Researcher: The starting design is an antibody Fv against a TMhelix containing protein from unclassified Caudoviricetes, possibly one domain of it.

Target: MVAGHRNMAFMSARSIVDNATSGATHYFSGRYYQVFGRNVYHYCDDWHGWVSSNADDIDKMVKLSDLKESL

Starting design: VH: QVQLQQPGAELVKPGASVKLSCKASGYTFTDYIDNWVKQRPGQGLEWIGNVRSYNGYTNYNEKFKNKATLTVDTSSSTAYMQLSSLTSDDSAFYYCVRRDPEDNYYWGQGTLVTVSA VL: EIVMTQAAPSVPVTPGESVSISCRSSKSLLDYDGINKVNWFLQRPGQSPQLLIYRASNRASGVPDRFSGSGSETAFTLRTSRVEAEDVGVYYCMQHVQAPYTFGSGTKLELK

Predicted structure:
């Protein structure tokens, strides 16, 4: 990708994989998740752990293992 | 039919370590979460922690963080829990409990650990 | 830590009677999809626990339809109709909303 048409440094797969929270399995819209079956969890800094989360966007989430394989 | 096989009993000395095994058969999912649960004879259930097959990630009950170490060998579908620095307070039944992606829970028959000088 | 409270430590019953067992949580167990992350287990004498009800209201495979679960958020009920001798044991509720996952103290169902 060349400058002026698209910013190739933006939202790279490598950056998403490299910055994943320990234990994360999925990524969507700037946030990391654990997904197990229909169960979705996000990391809560205030709780210092994974807590139950909204599953509305589960079909839009990117599986980190798939991103890792694409690198 | 899913079955989780655990040794029936372990007799160990205070201060030693023991590694408990839990081998699954008849299980078809590759992604699962293996939980471990403590139950003293005649008492209630206490969650120790779990390990996920997908990435080896562990969650521990803080009470057991320095007592238990959880691992899983996905090639043999076997979960392990190592208990360290054993005392009489560690004498109990220890169950492995596999959670599948459909929220089924499969319980082993438990291992009775007896810590005796 | 989420506390799971089973107020009744035991419930004596007569065979054929209907019975309800209550469980309350210190925090809502309802997720955004309307799913309560609550399980019910039965431990018969001398046996390991077995799953009866998952997601608050779904019967596990092989569980008789006389067992049912209901409730939402912080209050949950397990019901068994026409109690049979094989229903004797200790019933535990459990939450898996957040670690550490916690069990209620158990409710023992006893035949009179």
């Amino acid at each position: 990708m060349v400058a002026g048409h698209r910013n190739m440094a933006f939202m790279s797969a490598r950056s998403i994989v490299d910055n994943a929270t320990s234990g994360a399995t999925h990524y969507f819209s700037g946030r990391y998740y654990q997904v197990f079956g229909r169960n979705v969890y996000h990391y809560c800094d205030d709780w210092h752990g994974w807590v139950s989360s909204n599953a509305d966007d589960i079909d839009k989430m990117v599986k980190l293992s798939d991103l890792k394989e694409s690198l | 039919q899913v079955q989780l096989q655990q040794p029936g009993a372990e007799l160990v000395k205070p201060g030693a370590s023991v590694k408990l095994s839990c081998k699954a058969s008849g299980y078809t999912f590759t992604d699962y979460i293996d939980n471990w649960v403590k139950q003293r004879p005649g008492q209630g259930l206490e969650w120790i922690g779990n390990v996920r097959s997908y990435n080896g990630y562990t969650n521990y009950n803080e009470k057991f963080k320095n007592k238990a170490t959880l691992t899983v060998d996905t090639s043999s579908s076997t979960a392990y829990m190592q208990l360290s620095s054993l005392t009489s307070d560690d004498s109990a039944f220890y169950y492995c409990v596999r959670r599948d992606p459909e929220d089924n829970y499969y319980w082993g028959q438990g291992t009775l650990v007896t810590v005796s000088a | 830590e989420i506390v799971m409270t089973q107020a009744a430590p035991s419930v004596p019953v007569t065979p054929g009677e209907s019975v309800s067992i209550s469980c309350r949580s210190s925090k809502s167990l309802l997720d955004y999809d309307g799913i309560n992350k609550v399980n019910w287990f039965l431990q018969r004498p001398g046996q390991s626990p077995q799953l009866l009800i998952y997601r608050a209201s779904n019967r596990a495979s092989g569980v008789p339809d006389r067992f049912s679960g209901s409730g939402s958020e912080t209050a949950f009920t397990l019901r068994t109709s026409r109690v049979e001798a094989e229903d004797v044991g200790v019933y535990y509720c459990m939450q898996h909303v957040q670690a550490p996952y916690t069990f209620g103290s158990g409710t023992k169902l006893e035949l009179k």

How does it sit?

Modeller: Both the structures and the outcomes here are computed, not measured. HC and LC mark the antibody's heavy and light chains, each numbered sequentially.

HC Asp31, Ile33, Arg52, Arg99 and Pro101 gather around Phe36, on a target strand. CDR-H2 also reaches target Gly23, Trp50 and Ser65. HC Asp103 and LC Lys37 hydrogen-bond to target Asn39, while LC Gln98 rests against Trp47, in a target helix.

Researcher: How does binding shift, if at all, with HC Y54Q?

Modeller: It is predicted to shift downward. In CDR-H2, Tyr54 lies against target Thr25, Lys63 and Ser65 and hydrogen-bonds to that serine. The glutamine variant has no reliable placement, perhaps because this spot prefers a more hydrophobic side chain. The start remains the parent sequence, which changes only when a trial improves on it.

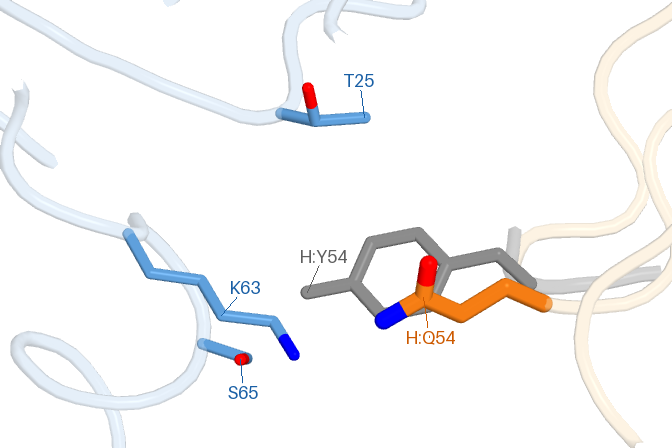
HC Y54Q overlaid on the earlier pose near target Thr25, Lys63 and Ser65, with the old side chain gray, the new one orange and target residues blue. These views use one predicted model apiece and draw its polar contacts as dashes; only those that persist from model to model count as bonds in the text.

Researcher: Give me a call on HC D31N: keep, cut, or indifferent?

Modeller: Cut; predicted binding worsens. Asp31 in CDR-H1 touches target Phe36. Asparagine keeps the shape and drops the charge, so charge may matter, but the variant's contacts are too uncertain to say why.

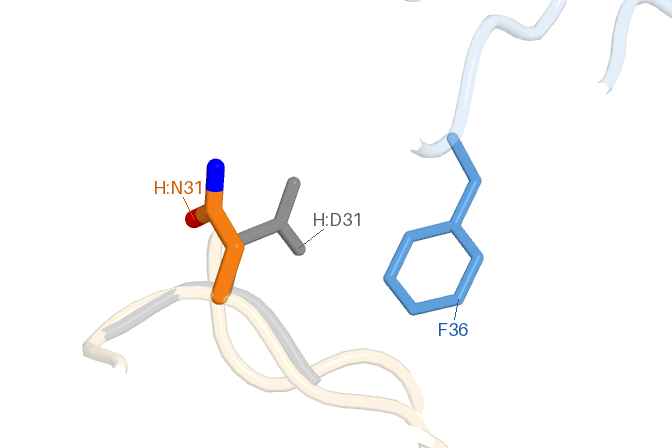
HC D31N on the earlier pose, beside target Phe36.

Researcher: Where does HC I33L/HC N55F/LC Y32L stand relative to the parent sequence?

Modeller: Behind it, as modelled. HC Ile33 contacts target Phe36, HC Asn55 hydrogen-bonds to the target Gly23 backbone, and LC Tyr32 meets target Ser53. Phenylalanine cannot make asparagine's bond, but with simultaneous edits and no dependable pose, none can be singled out.

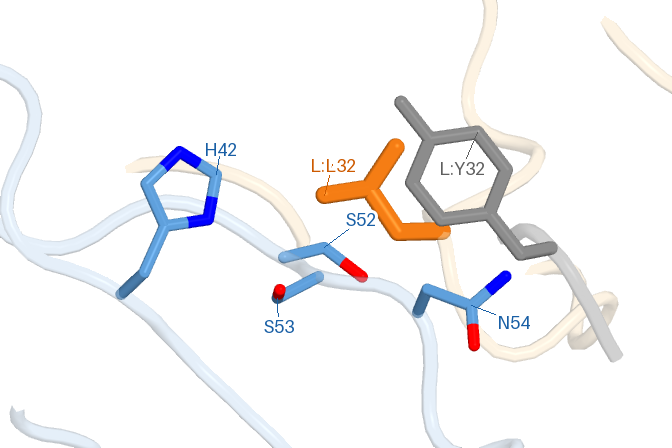
LC Y32L on the earlier pose, near target His42, Ser53 and Asn54.

Researcher: Good or bad for binding: LC I35W/LC Q98M?

Modeller: Bad, by prediction. Ile35 in CDR-L1 only grazes target Arg38, and Gln98 in CDR-L3 leans on target Trp47. The variant's position is unresolved, so either the added bulk or the lost amide could be responsible.

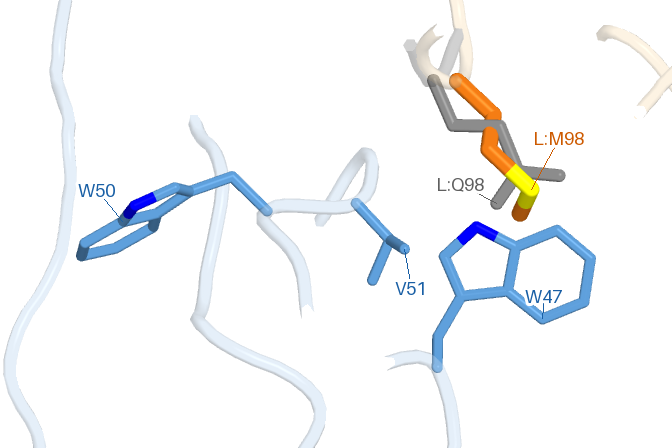
LC Q98M on the earlier pose, near target Trp47, Trp50 and Val51.

Researcher: Up, down, or flat: binding after HC R52I/LC Y32D/LC I35F?

Modeller: Down, in the prediction. HC Arg52 lies against target Phe36 and hydrogen-bonds to the neighbouring Val35 backbone, a bond isoleucine's side chain cannot form. The LC edits put a charge near target Ser53 and a ring near target Arg38. No clear pose emerges to separate their effects.

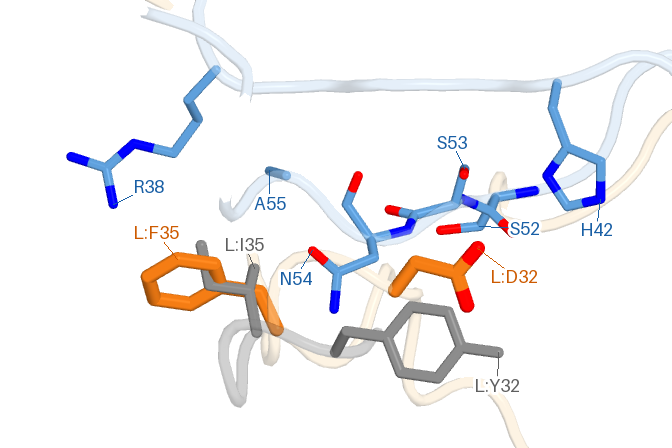
LC Y32D/LC I35F on the earlier pose, near target Arg38, His42 and Ser53.

Researcher: Does LC K37Q leave the target bound more firmly?

Modeller: Yes, more firmly as computed, and it becomes the parent sequence. Lys37 in CDR-L1 hydrogen-bonds to target Asn39, whereas glutamine just brushes target Ser52. However, HC Arg99 gains a bond to target Asn39, and LC Tyr32 reaches target His42. A shorter, neutral residue may let its neighbours settle better.

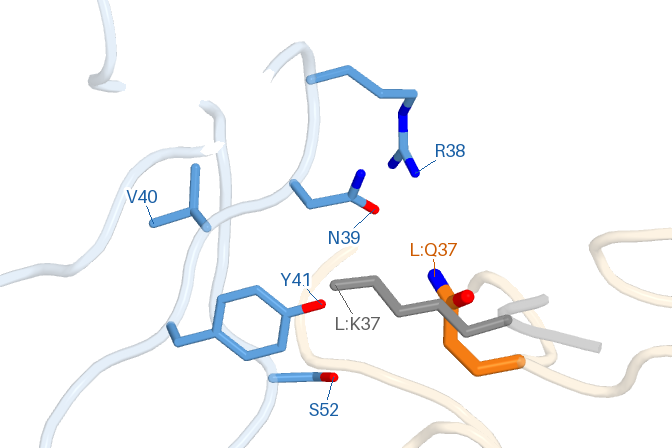
LC K37Q with target Arg38, Asn39, Tyr41 and Ser52.

Researcher: How does binding shift with HC D31N/HC R52K/HC R99K?

Modeller: Predicted binding shifts sharply downward. All three original residues touch target Phe36. HC Arg52 also bonds to target Val35, and HC Arg99 to target Asn39 and Tyr41. Lysine may not reproduce arginine's bonding geometry, but the variant cannot be placed reliably, and HC D31N already hurts alone.

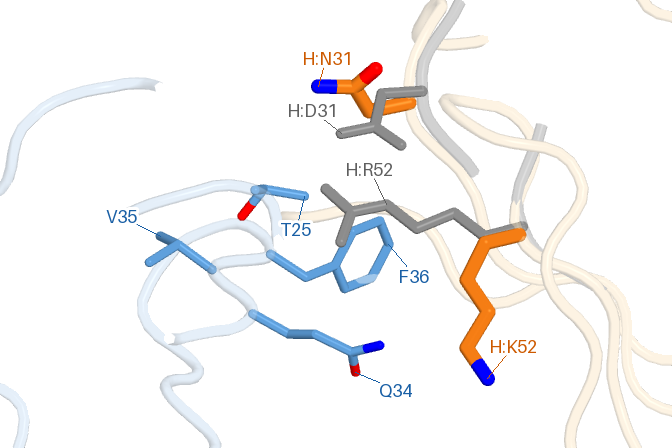
HC D31N/HC R52K on the earlier pose, near target Val35 and Phe36.

Researcher: Keep, cut, or indifferent on LC I35T?

Modeller: Cut; modelled binding worsens greatly. LC Ile35 has no consistent target contact in the parent sequence, and the smaller, polar threonine yields no trustworthy pose. The contacts do not explain this loss.

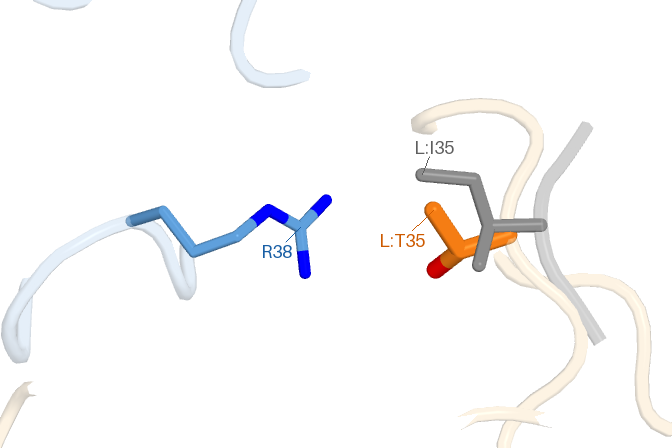
LC I35T on the earlier pose, near target Arg38.

Researcher: Where does HC R99Q/LC Y32L/LC Q98P stand?

Modeller: Ahead in predicted binding, so all three edits carry forward. In CDR-H3, Gln99 keeps contact with target Phe36 but gives up arginine's bonds to Asn39 and Tyr41. LC Leu32 meets target Trp47, whereas tyrosine lies along His42, Ser53 and Asn54. LC Pro98 retains target Trp47 and loses Val51.

Elsewhere, LC Gln37 bonds to target Asn39, LC His96 bonds to target Tyr41, and LC Asp33 escapes the like charge of target Asp56. Nonpolar side chains plausibly suit the tryptophan, but the credit belongs to the whole set.

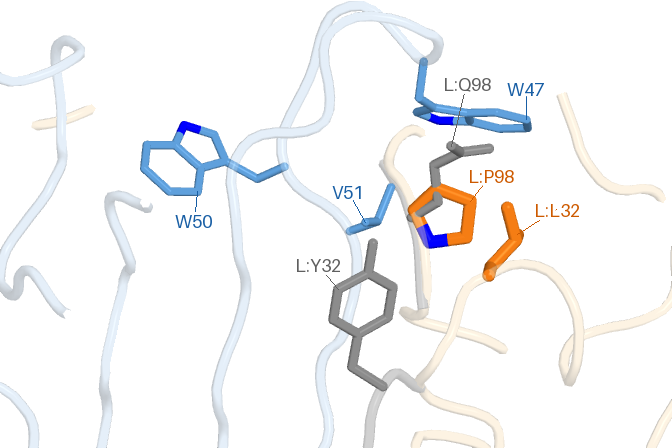
LC Y32L/LC Q98P near target Trp47, Trp50 and Val51, with the old binder laid onto the new pose.

Researcher: Good or bad for binding: HC F29E/LC L29Y?

Modeller: Good, as predicted, and both join the parent sequence. Neither position, in CDR-H1 or CDR-L1, holds a target contact before or after, so the effect is probably indirect. LC Val97 gains contact with target Tyr41 and Val51, and LC Gln37 switches its bond from target Asn39 to Ser52. HC Gln99 leaves target Phe36, and LC His96 loses its backbone bond to target Tyr41.

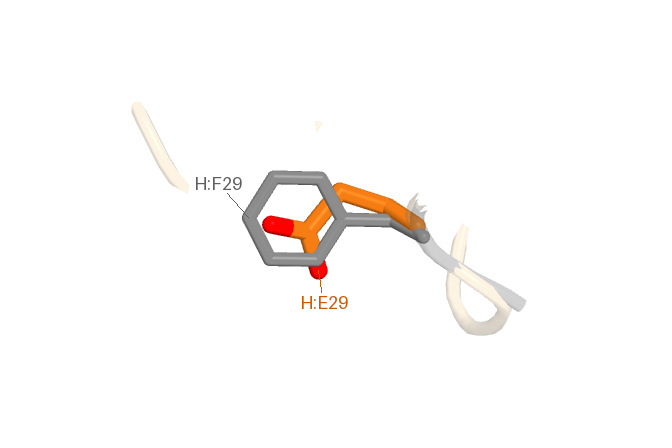
HC F29E, with no target residue close enough to draw.

Researcher: Up, down, or flat after HC D103I?

Modeller: Predicted binding is down. Asp103 in CDR-H3 hydrogen-bonds to target Asn39, while isoleucine rests against target Arg38 instead. LC Arg55 picks up a bond to that asparagine, apparently too little compensation for losing an acidic residue at this polar patch.

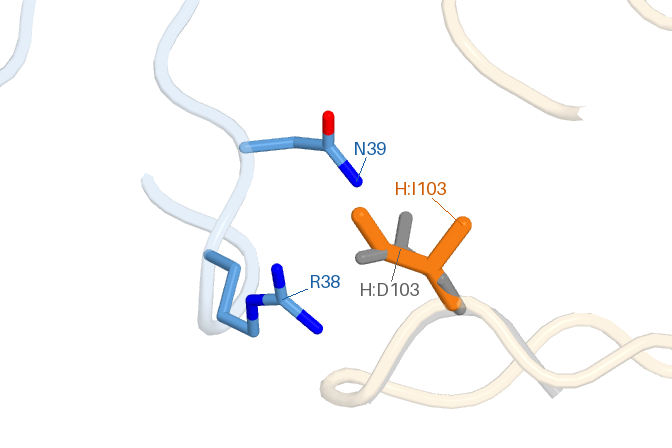
HC D103I with target Arg38 and Asn39.

Researcher: Does HC R52Y/HC Y57T/LC D31G hold the target more firmly than the parent sequence does?

Modeller: No, far less firmly, as modelled. The edits remove HC Arg52 from target Val35 and Phe36, and shrink HC Tyr57, which covers target Ser22, Gly23 and Trp50 and hydrogen-bonds to the last. LC Asp31 only skims target Trp47. The CDR-H2 losses seem the likelier cause, though the new pose is uncertain and no edit is isolated.

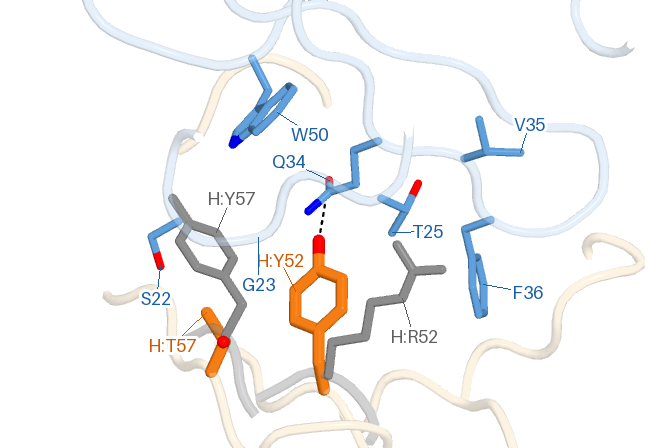
HC R52Y/HC Y57T with target Ser22, Gly23, Val35, Phe36 and Trp50.

Researcher: How does binding shift with LC P98F?

Modeller: It shifts upward in the prediction, giving a new parent sequence. Proline touches only target Trp47, while phenylalanine spans Trp47, Gly49, Trp50 and Val51. Its broad ring seems to suit this aromatic, nonpolar surface.

HC Gln99 returns to target Phe36, and the bonds from LC Gln37 to target Asn39 and from the LC His96 backbone to target Tyr41 re-form. Some contacts go, including the HC Asn55 bond to target Gly23.

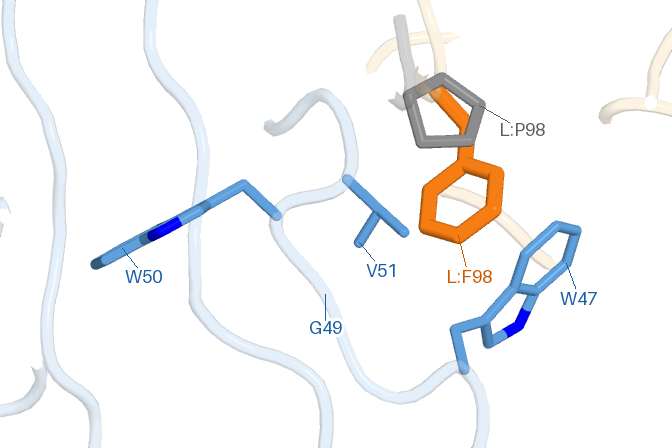
LC P98F with target Trp47, Gly49, Trp50 and Val51.

Researcher: Your call on HC D100R: keep, cut, or indifferent?

Modeller: Cut; computed binding is much worse. Either residue at this CDR-H3 position hardly reaches target Phe36, but the LC Val97 backbone loses a bond to target Ser52. Reversing the charge might disturb the loop, though the contacts do not account for so large a drop.

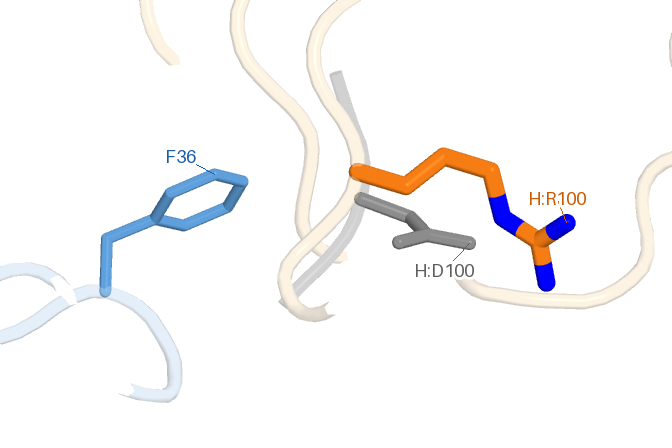
HC D100R with target Phe36.

Researcher: Where does HC Y54L stand relative to the parent sequence?

Modeller: About level in predicted binding, so tyrosine stays. Leucine gives up the bond to target Ser65 and only grazes Thr25, and an LC Val97 backbone bond to target Ser52 goes too. Neither bond looks essential. Given the loss with glutamine here, hydrophobic character may matter more, although that trial uses an earlier parent sequence.

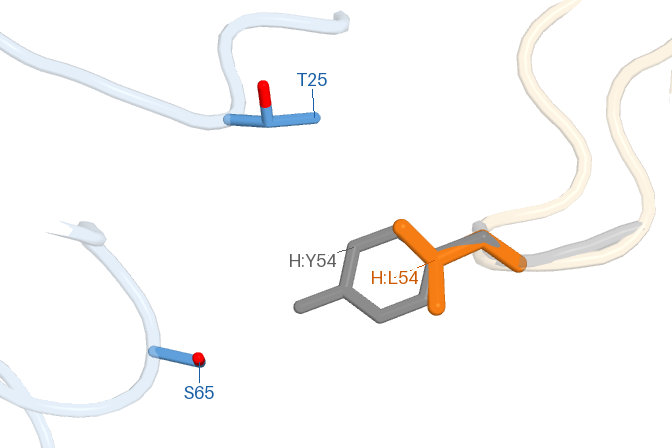
HC Y54L with target Thr25 and Ser65.

Researcher: Good or bad for binding: HC I33P?

Modeller: Bad, as computed. Proline touches target Phe36 as isoleucine does, but HC Asp31 loses that contact, and LC Val97 loses a backbone bond to target Ser52. New contacts from LC Ile35 to target Asn54 and LC Arg55 to target Asn39 do not appear to compensate. Proline's constrained backbone may reshape CDR-H1.

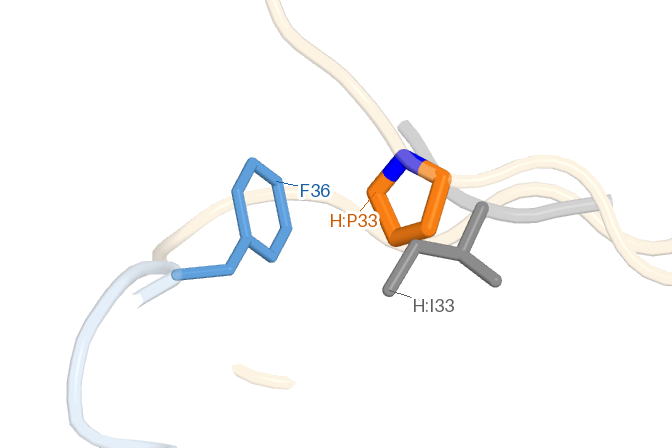
HC I33P with target Phe36.

Researcher: Which design comes out best overall?

Modeller: The one from the LC P98F trial, predicted to bind far better than the start, with a confidently modelled interface. Relative to the start, it carries HC F29E/HC R99Q and LC L29Y/LC Y32L/LC K37Q/LC Q98F.

Final design: VH: QVQLQQPGAELVKPGASVKLSCKASGYTETDYIDNWVKQRPGQGLEWIGNVRSYNGYTNYNEKFKNKATLTVDTSSSTAYMQLSSLTSDDSAFYYCVRQDPEDNYYWGQGTLVTVSA VL: EIVMTQAAPSVPVTPGESVSISCRSSKSYLDLDGINQVNWFLQRPGQSPQLLIYRASNRASGVPDRFSGSGSETAFTLRTSRVEAEDVGVYYCMQHVFAPYTFGSGTKLELK

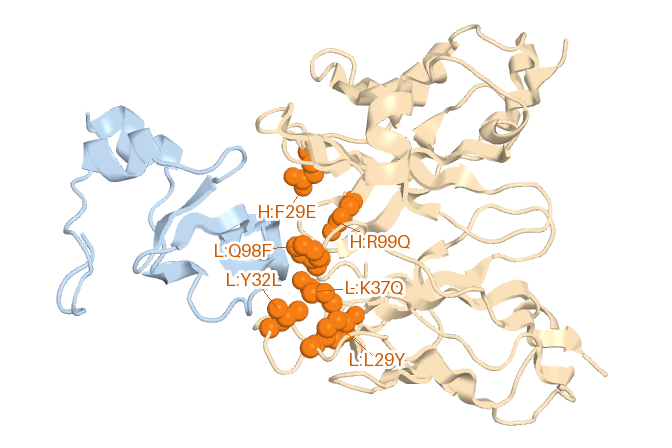
The final complex, with the target pale blue, the binder pale orange and side chains that differ from the start as orange spheres.

Researcher: What does this target want from a binder?

Modeller: The predictions favor covering two aromatic patches. Target Phe36 is enclosed by HC Asp31, Ile33, Arg52, Gln99 and Pro101. The target stretch from Trp47 to Val51 suits an aromatic ring at LC 98, with nonpolar LC Leu32 on target Trp47 and HC Tyr57 on target Trp50.

Elsewhere they favor polar partners: acidic HC Asp103 and neutral LC Gln37 for target Asn39, LC His96 for target Tyr41, and the CDR-L3 backbone for target Ser52. LC Asp33 adds a salt bridge with target Arg31, and HC 54 accepts tyrosine or leucine.

They disfavor asparagine at HC 31, proline at HC 33, glutamine at HC 54 and isoleucine at HC 103. Every trial replacing HC Arg52 also loses, though always alongside other edits. Sparse contact does not make a position safe to edit: HC D100R and LC I35T each bring a large predicted loss.